User: The target is a Nocardia TIGR03618 family F420-dependent PPOX class oxidoreductase: MPVVFDAEVRKILDGRNFATVATLDAHGAPHTSVVWILRDGDTVVFSTTAERLKARHLGRDPRVSLTVFDTANPYRSVDIRGVAELTDDTDREVQFLVSRKYLGTEPPPEPDTVRRMVVRIVPERVSGFVGGSGRG

The starting minibinder is: PSAFTKLAEELISILQKAIKNGLDAKETAELVYQKAKSFAEKTKDKIAKKIAGPLVFNINYLKGFLDEPEDQEETLWIMISVTIPAKDRYEASQ

Computed backbone of the complex, before any changes:
């Protein structure tokens, strides 16, 4: 069954919080990087370029984990484990939406040779929003 | 204009100068971190002091992701996001 985000998870994912994404290289070693995210229903998306390590890793092995904490209260966090789906962002819509969420403006222009990708994380497990409000 | 707005303007200026002058991401992040840390230590404004800790924490956290060249551009843009929206977010939340 697909995961459904509750209100607290949605609030943290919708905020201007920085997500750390974990991907696996060809030998199974973890790599982490920081991304800006958007929530799309009960999935999470981010923009990257096809040549970046995170995109190459997910193209080979779609297992992905993501954590994000609330900047205003770092004891509130969301941990997502799931499977990545990669598609081309040919109109760069996700790149622009992410930039507007976090920066308040469109990103700088990029040459047509830059291949922008959308990474959609389809959650399989969600946890981590504990801190002062209860149990995780 | 608040002291926090002045800090945000100074951090944006550092980032703009770094791009113009070709400083690498680690040099740039260190300048940003030290400016934010100095602000947190020196400010007498009680609201600004409350907000500065989380800001310095976020900048230091992001700075840790600058060891790989392919991650540096995104991390710098994320640091801009911390600087720009902090005024709107922190002042509104107080």
């Amino acid at each position: 069954m697909p995961v459904v985000f509750d209100a607290e998870v949605r609030k943290i994912l919708d905020g201007r919080n920085f997500a750390t994404v974990a991907t696996l290289d060809a030998h199974g070693a973890p790599h982490t990087s920081v991304v800006w995210i958007l929530r799309d229903g009960d999935t999470v998306v981010f923009s990257t370029t096809a040549e970046r390590l995170k995109a190459r890793h997910l193209g080979r092995d779609p297992r992905v984990s993501l954590t994000v904490f609330d900047t205003a209260n770092p004891y509130r966090s969301v941990d997502i484990r799931g499977v990545a789906e990669l598609t081309d962002d040919t109109d760069r819509e996700v790149q622009f939406l992410v930039s507007r969420k976090y920066l308040g403006t469109e990103p700088p222009p990029e040459p047509d040779t830059v291949r922008r990708m959308v990474v959609r994380i389809v959650p399989e497990r969600v946890s981590g929003f504990v801190g002062g409000s209860g149990r995780g | 204009p608040s002291a926090f707005t002045k800090l945000a303007e100074e951090l944006i200026s550092i980032l703009q100068k770094a791009i113009k002058n070709g400083l690498d991401a680690k040099e740039t992040a260190e300048l940003v971190y030290q400016k934010a840390k100095s602000f947190a230590e020196k400010t007498k404004d009680k609201i600004a002091k409350k907000i500065a800790g989380p800001l310095v924490f976020n900048i230091n956290y992001l700075k840790g992701f600058l060891d790989e060249p392919e991650d540096q551009e995104e991390t710098l843009w994320i640091m801009i996001s911390v600087t720009i929206p902090a005024k709107d977010r922190y002042e509104a939340s107080q």

Where do they meet?

Advisor: Binder helices 3 and 4 cover a largely hydrophobic target patch around F18, V34, W36 and F69, bordered by positively charged R16, R52 and K54. All structures and outcomes here are computed predictions, not assay results. Each step mutates the incumbent, the best binder design so far.

User: Step 1 makes L to A at position 62, F to V at 65 and E to N at 70. On helix 3, L62 and F65 meet target V34 and its neighbours; on helix 4, E70 touches target R52 and L53. True or false: this should favor binding.

Advisor: False; it is predicted to disfavor binding strongly. No reliable pose emerges, perhaps because smaller side chains leave the hydrophobic patch underfilled.

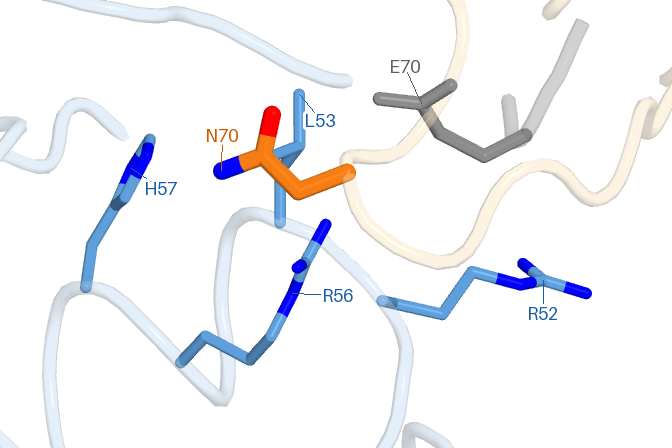
E to N at position 70, overlaid on the earlier pose (old side chain gray, new orange), near target R52 and L53 (blue). The close-ups each come from a single predicted structure, whose polar contacts are dashed; the description keeps to bonds found in a majority of the models.

User: Step 2 makes I to K at position 47, D to L at 71 and R to Q at 89. I47 has no steady target contact, D71 pairs with target K54, and R89 grazes target R16, T71 and A72. Is this a downgrade?

Advisor: No, a large predicted upgrade, and the new incumbent. L71 meets target S33, Q89 grazes A72, and K47 stays uninvolved. Binder P54 gains target A72, while N58 leaves F18 to hydrogen-bond with T71's backbone. Removing a positive charge near R16 may help, but no mutation is isolated.

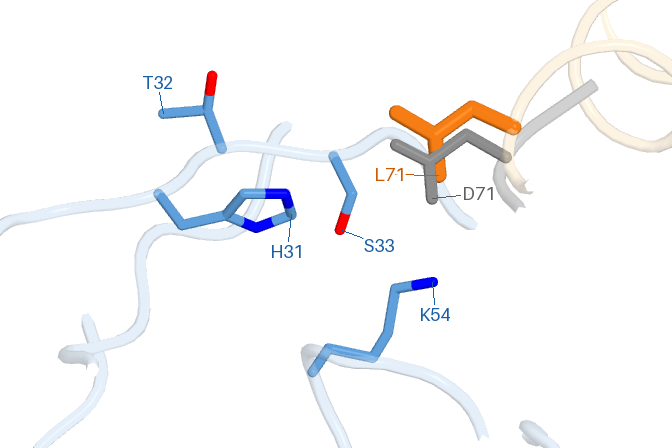
D to L at position 71, near target S33 and K54.

User: Step 3 makes L to E at position 71 and S to A at 81, both on helix 4. L71 touches target S33; S81 hydrogen-bonds to target W36 and touches Y102. Is this predicted to bind better?

Advisor: No, comparably, so the incumbent stays. E71 gains salt bridges to target R52 and K54, but A81 loses the hydrogen bond and Y102. The effects may cancel.

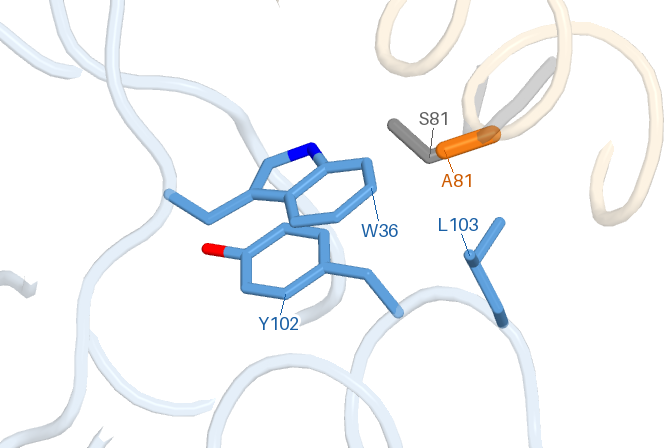
S to A at position 81, near target W36 and Y102.

User: Step 4 makes W to Y at position 77, S to H at 81 and I to Y at 84. The originals cover target W36, Y102, L103 and P108. Help, hindrance or neither?

Advisor: A major predicted hindrance, with no dependable pose. Histidine may crowd serine's niche, and tyrosine may not replace tryptophan's broad ring.

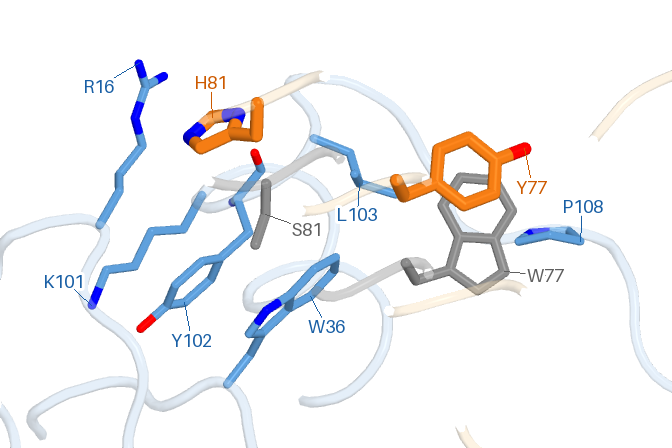
S to H at position 81 and W to Y at 77, near target W36 and L103.

User: Step 5 makes E to F at position 74, S to V at 81 and D to Y at 88. These residues engage target K54, W36 and R16, respectively. Does recognition improve?

Advisor: No, predicted recognition worsens sharply, and placement is uncertain. Giving up salt bridges and serine's hydroxyl is a plausible cause.

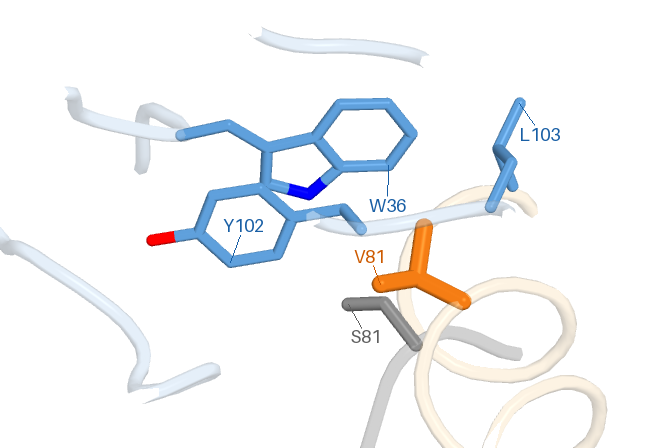
S to V at position 81, near target W36 and Y102.

User: Step 6 makes E to W at position 74 and V to H at 82. E74 pairs with target K54; V82 rests against target F18. Does this bind less well than the incumbent?

Advisor: Yes, far less well in the prediction, with no trustworthy pose. Tryptophan cannot form the salt bridge, and polar histidine may suit F18 poorly.

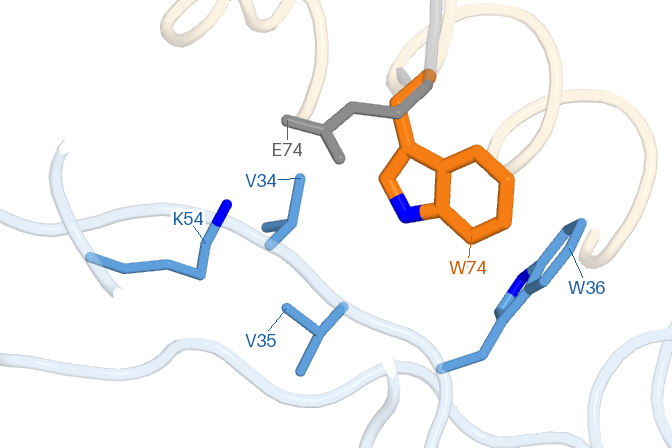
E to W at position 74, overlaid on the earlier pose near target V34 and K54.

User: Step 7 makes E to K at position 68 and E to P at 74. Loop residue E68 hydrogen-bonds to target H31; E74 pairs with target K54. True or false: this should favor binding.

Advisor: False; predicted binding is far worse and the pose unresolved. Proline may distort helix 4, and lysine may be repelled by the target's positive rim.

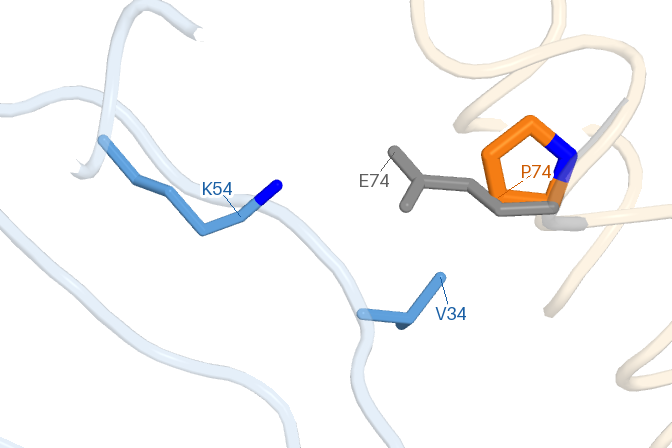
E to P at position 74, overlaid on the earlier pose near target V34 and K54.

User: Step 8 makes T to V at position 5 and L to D at 71. T5, on helix 1, has no steady target contact; L71 touches target S33. Is this a downgrade?

Advisor: No, a predicted upgrade, and both mutations carry forward. D71 takes over the salt bridge to target K54 from binder E74, while V5 makes no steady contact. This suggests leucine does not explain step 2's gain, though V5 could contribute here.

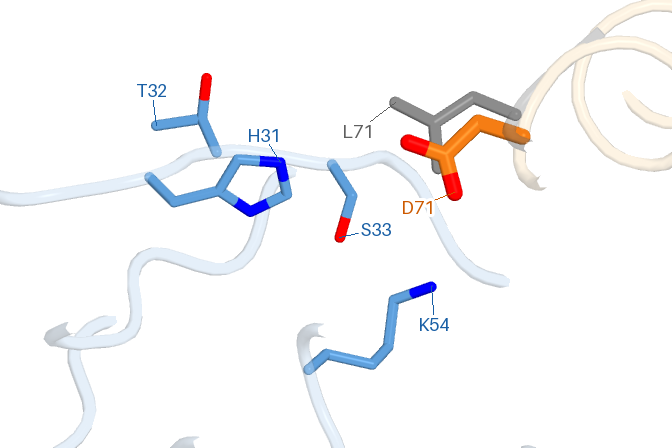
L to D at position 71, near target S33 and K54.

User: Step 9 makes L to K at position 31 and P to N at 54. L31, on helix 2, lacks a steady target partner; P54, on helix 3, touches target A72. Is this predicted to bind better?

Advisor: No, about equally, so the incumbent stays. K31 finds no partner either, and N54 hydrogen-bonds to A72's backbone, apparently an even trade.

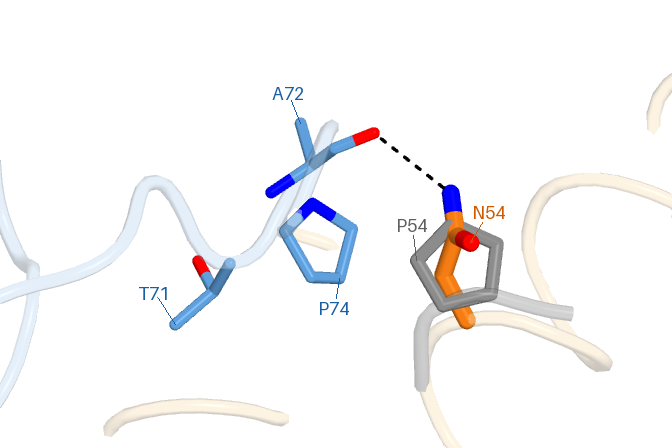
P to N at position 54, near target T71 and A72.

User: Step 10 makes S to T at position 81 and D to G at 88. S81 meets target W36 and Y102; D88 pairs with target R16. What is your verdict?

Advisor: A large predicted hindrance. T81 keeps serine's contacts and adds target L103, but binder I84 loses L103 and G88 loses R16. The missing salt bridge and glycine's weak helix preference may both matter.

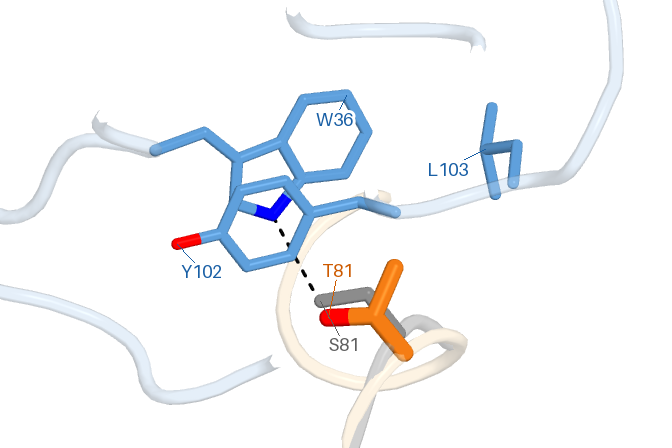
S to T at position 81, near target W36, Y102 and L103.

User: Step 11 makes L to A at position 62, T to F at 75 and W to A at 77. L62 touches target F18 and V34, T75 also meets V34, and W77 covers target W36, L103 and P108. Does recognition improve?

Advisor: No, predicted recognition falls steeply, without a credible pose. The alanines probably strip away packing, while phenylalanine may crowd V34.

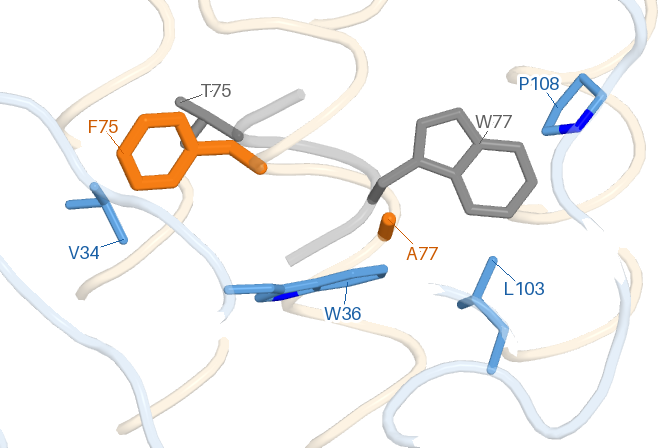
W to A at position 77 and T to F at 75, near target V34, W36 and L103.

User: Step 12 makes Y to K at position 61, E to A at 74 and I to M at 78. Y61 hydrogen-bonds to target T20, E74 now pairs with target R52, and I78 sits against target F18 and V34 through W36. Does this bind less well?

Advisor: Yes, predicted binding is much weaker. The hydrogen bond and salt bridge vanish, M78 misses F18, and binder F57 leaves target F69. These losses probably add up.

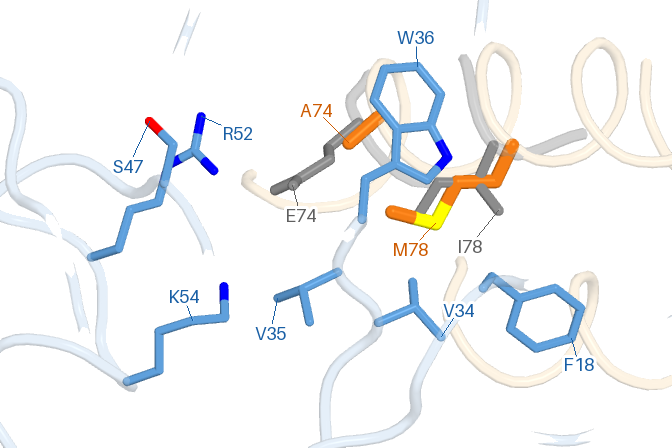
I to M at position 78 and E to A at 74, near target F18, W36 and R52.

User: Step 13 makes P to A at position 54, N to T at 58 and F to L at 65. P54 and N58 hold target A72 and T71; F65 covers target T20 and T32 through V34. True or false: this should favor binding.

Advisor: False; predicted binding suffers greatly. T58 trades the T71 hydrogen bond for contact with target F18, while A54 and L65 only brush the target. Leucine probably cannot span the strands as the ring does.

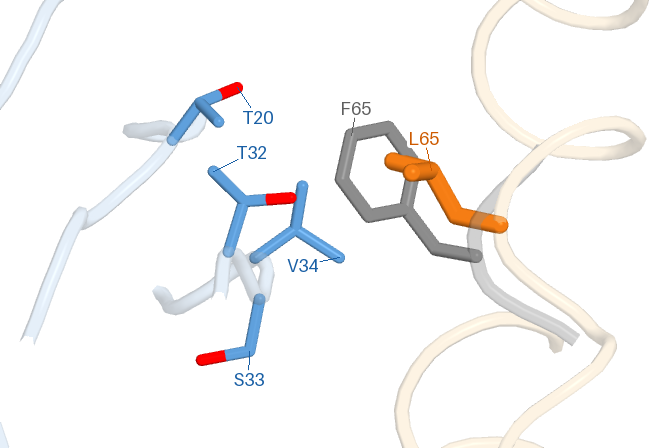
F to L at position 65, near target T20, T32 and V34.

User: Step 14 makes L to M at position 62, V to S at 82 and D to A at 88. L62 and V82 share target F18, L62 also meets V34, and D88 pairs with target R16. Is this a downgrade?

Advisor: Yes, a large predicted one. S82 retains F18, but M62 only skims it, and the R16 bridge disappears. Binder N58 also loses its hydrogen bond, suggesting a looser fit.

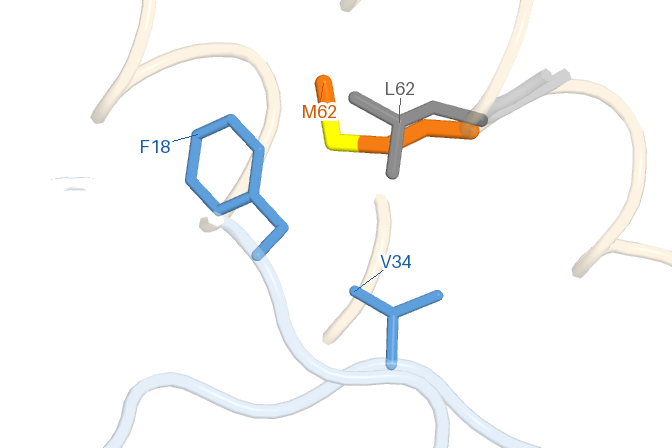
L to M at position 62, near target F18 and V34.

User: Step 15 makes P to H at position 54, E to R at 70 and D to N at 88. P54 touches target A72, E70 target R52 and L53, and D88 target R16. Is this predicted to bind better?

Advisor: No, worse. H54 makes only glancing contact, N88 loses the salt bridge, and R70 approaches target R56, where like charges probably repel.

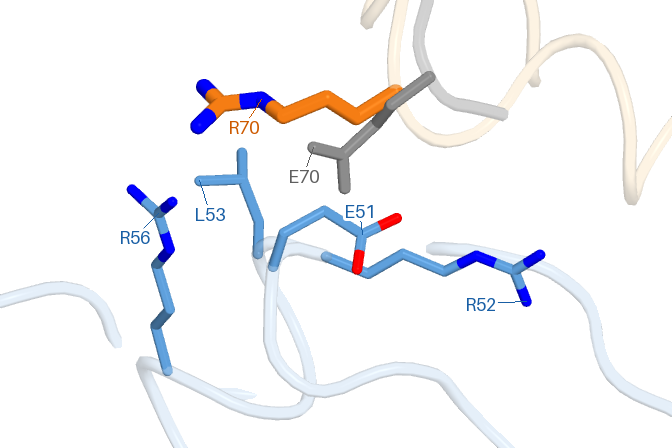
E to R at position 70, near target R52, L53 and R56.

User: Step 16 makes P to A at position 54 and E to N at 68, which touch target A72 and L53, respectively. Help, hindrance or neither?

Advisor: Neither, by prediction, so the incumbent stays. Both contacts fade, suggesting they matter little and that step 13's loss comes from position 58, 65 or both.

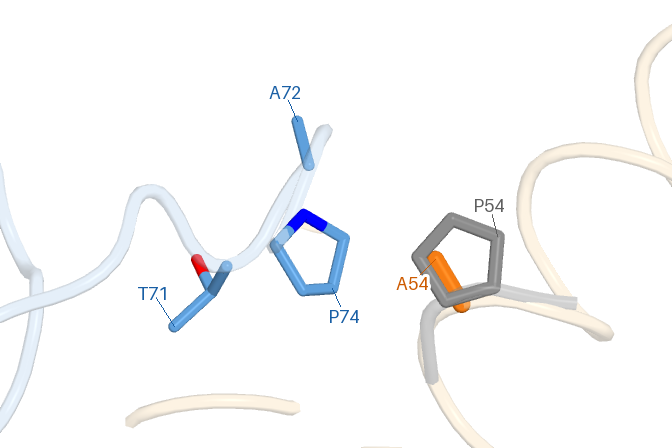
P to A at position 54, near target T71 and A72.

User: Step 17 makes I to L at position 78, I to Y at 80 and Q to Y at 89. I78 meets target F18 and V34 through W36; I80 and Q89 graze target L103 and A72. Does recognition improve?

Advisor: No, predicted recognition worsens. L78 loses target V35, Y80 gains L103 as binder I84 loses it, and Y89 has no steady partner. Isoleucine's shape may fit position 78 better.

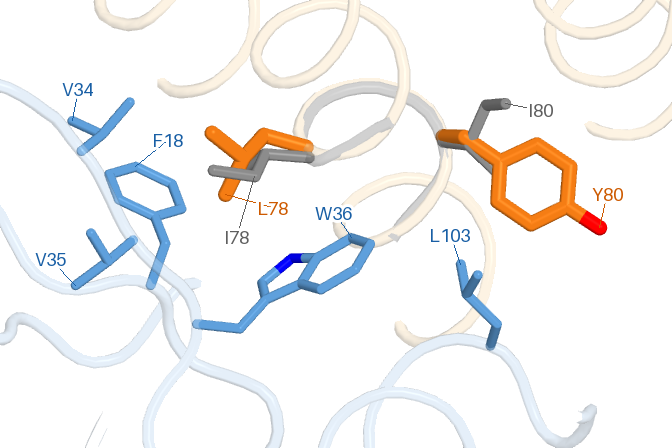
I to L at position 78 and I to Y at 80, near target V35 and L103.

User: Which design is best overall?

Advisor: The step 8 design, predicted to bind far better than the start: PSAFVKLAEELISILQKAIKNGLDAKETAELVYQKAKSFAEKTKDKKAKKIAGPLVFNINYLKGFLDEPEDQEETLWIMISVTIPAKDQYEASQ

It carries T to V at position 5, I to K at 47 and R to Q at 89. Its modelled interface is confident, but none of these residues contacts the target firmly, so their contacts do not explain the gain.

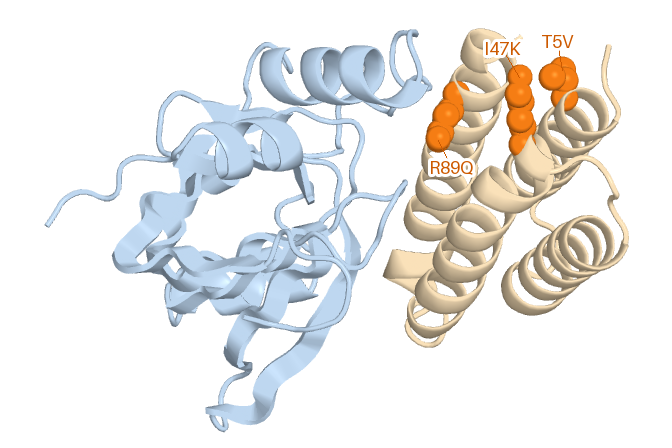
The final complex, target pale blue and binder pale orange, with side chains changed from the start as orange spheres.

User: What does this target want from a binder?

Advisor: The predictions favor a closely fitted hydrophobic centre: aromatic Y61 and F65 on the target's strands, aliphatic L62, I78 and V82 around target F18, and broad W77 with small S81 beside target W36. At the edges they favor binder acids at 71, 74 and 88, facing target K54, R52 and R16. Binder positions 54 and 68 tolerate some change.

Since mutations come in groups, individual roles are inferred. The predictions argue against shrinking the central side chains, enlarging position 81, putting proline or glycine at the acidic positions of helix 4, and bringing positive charge to the target's basic rim.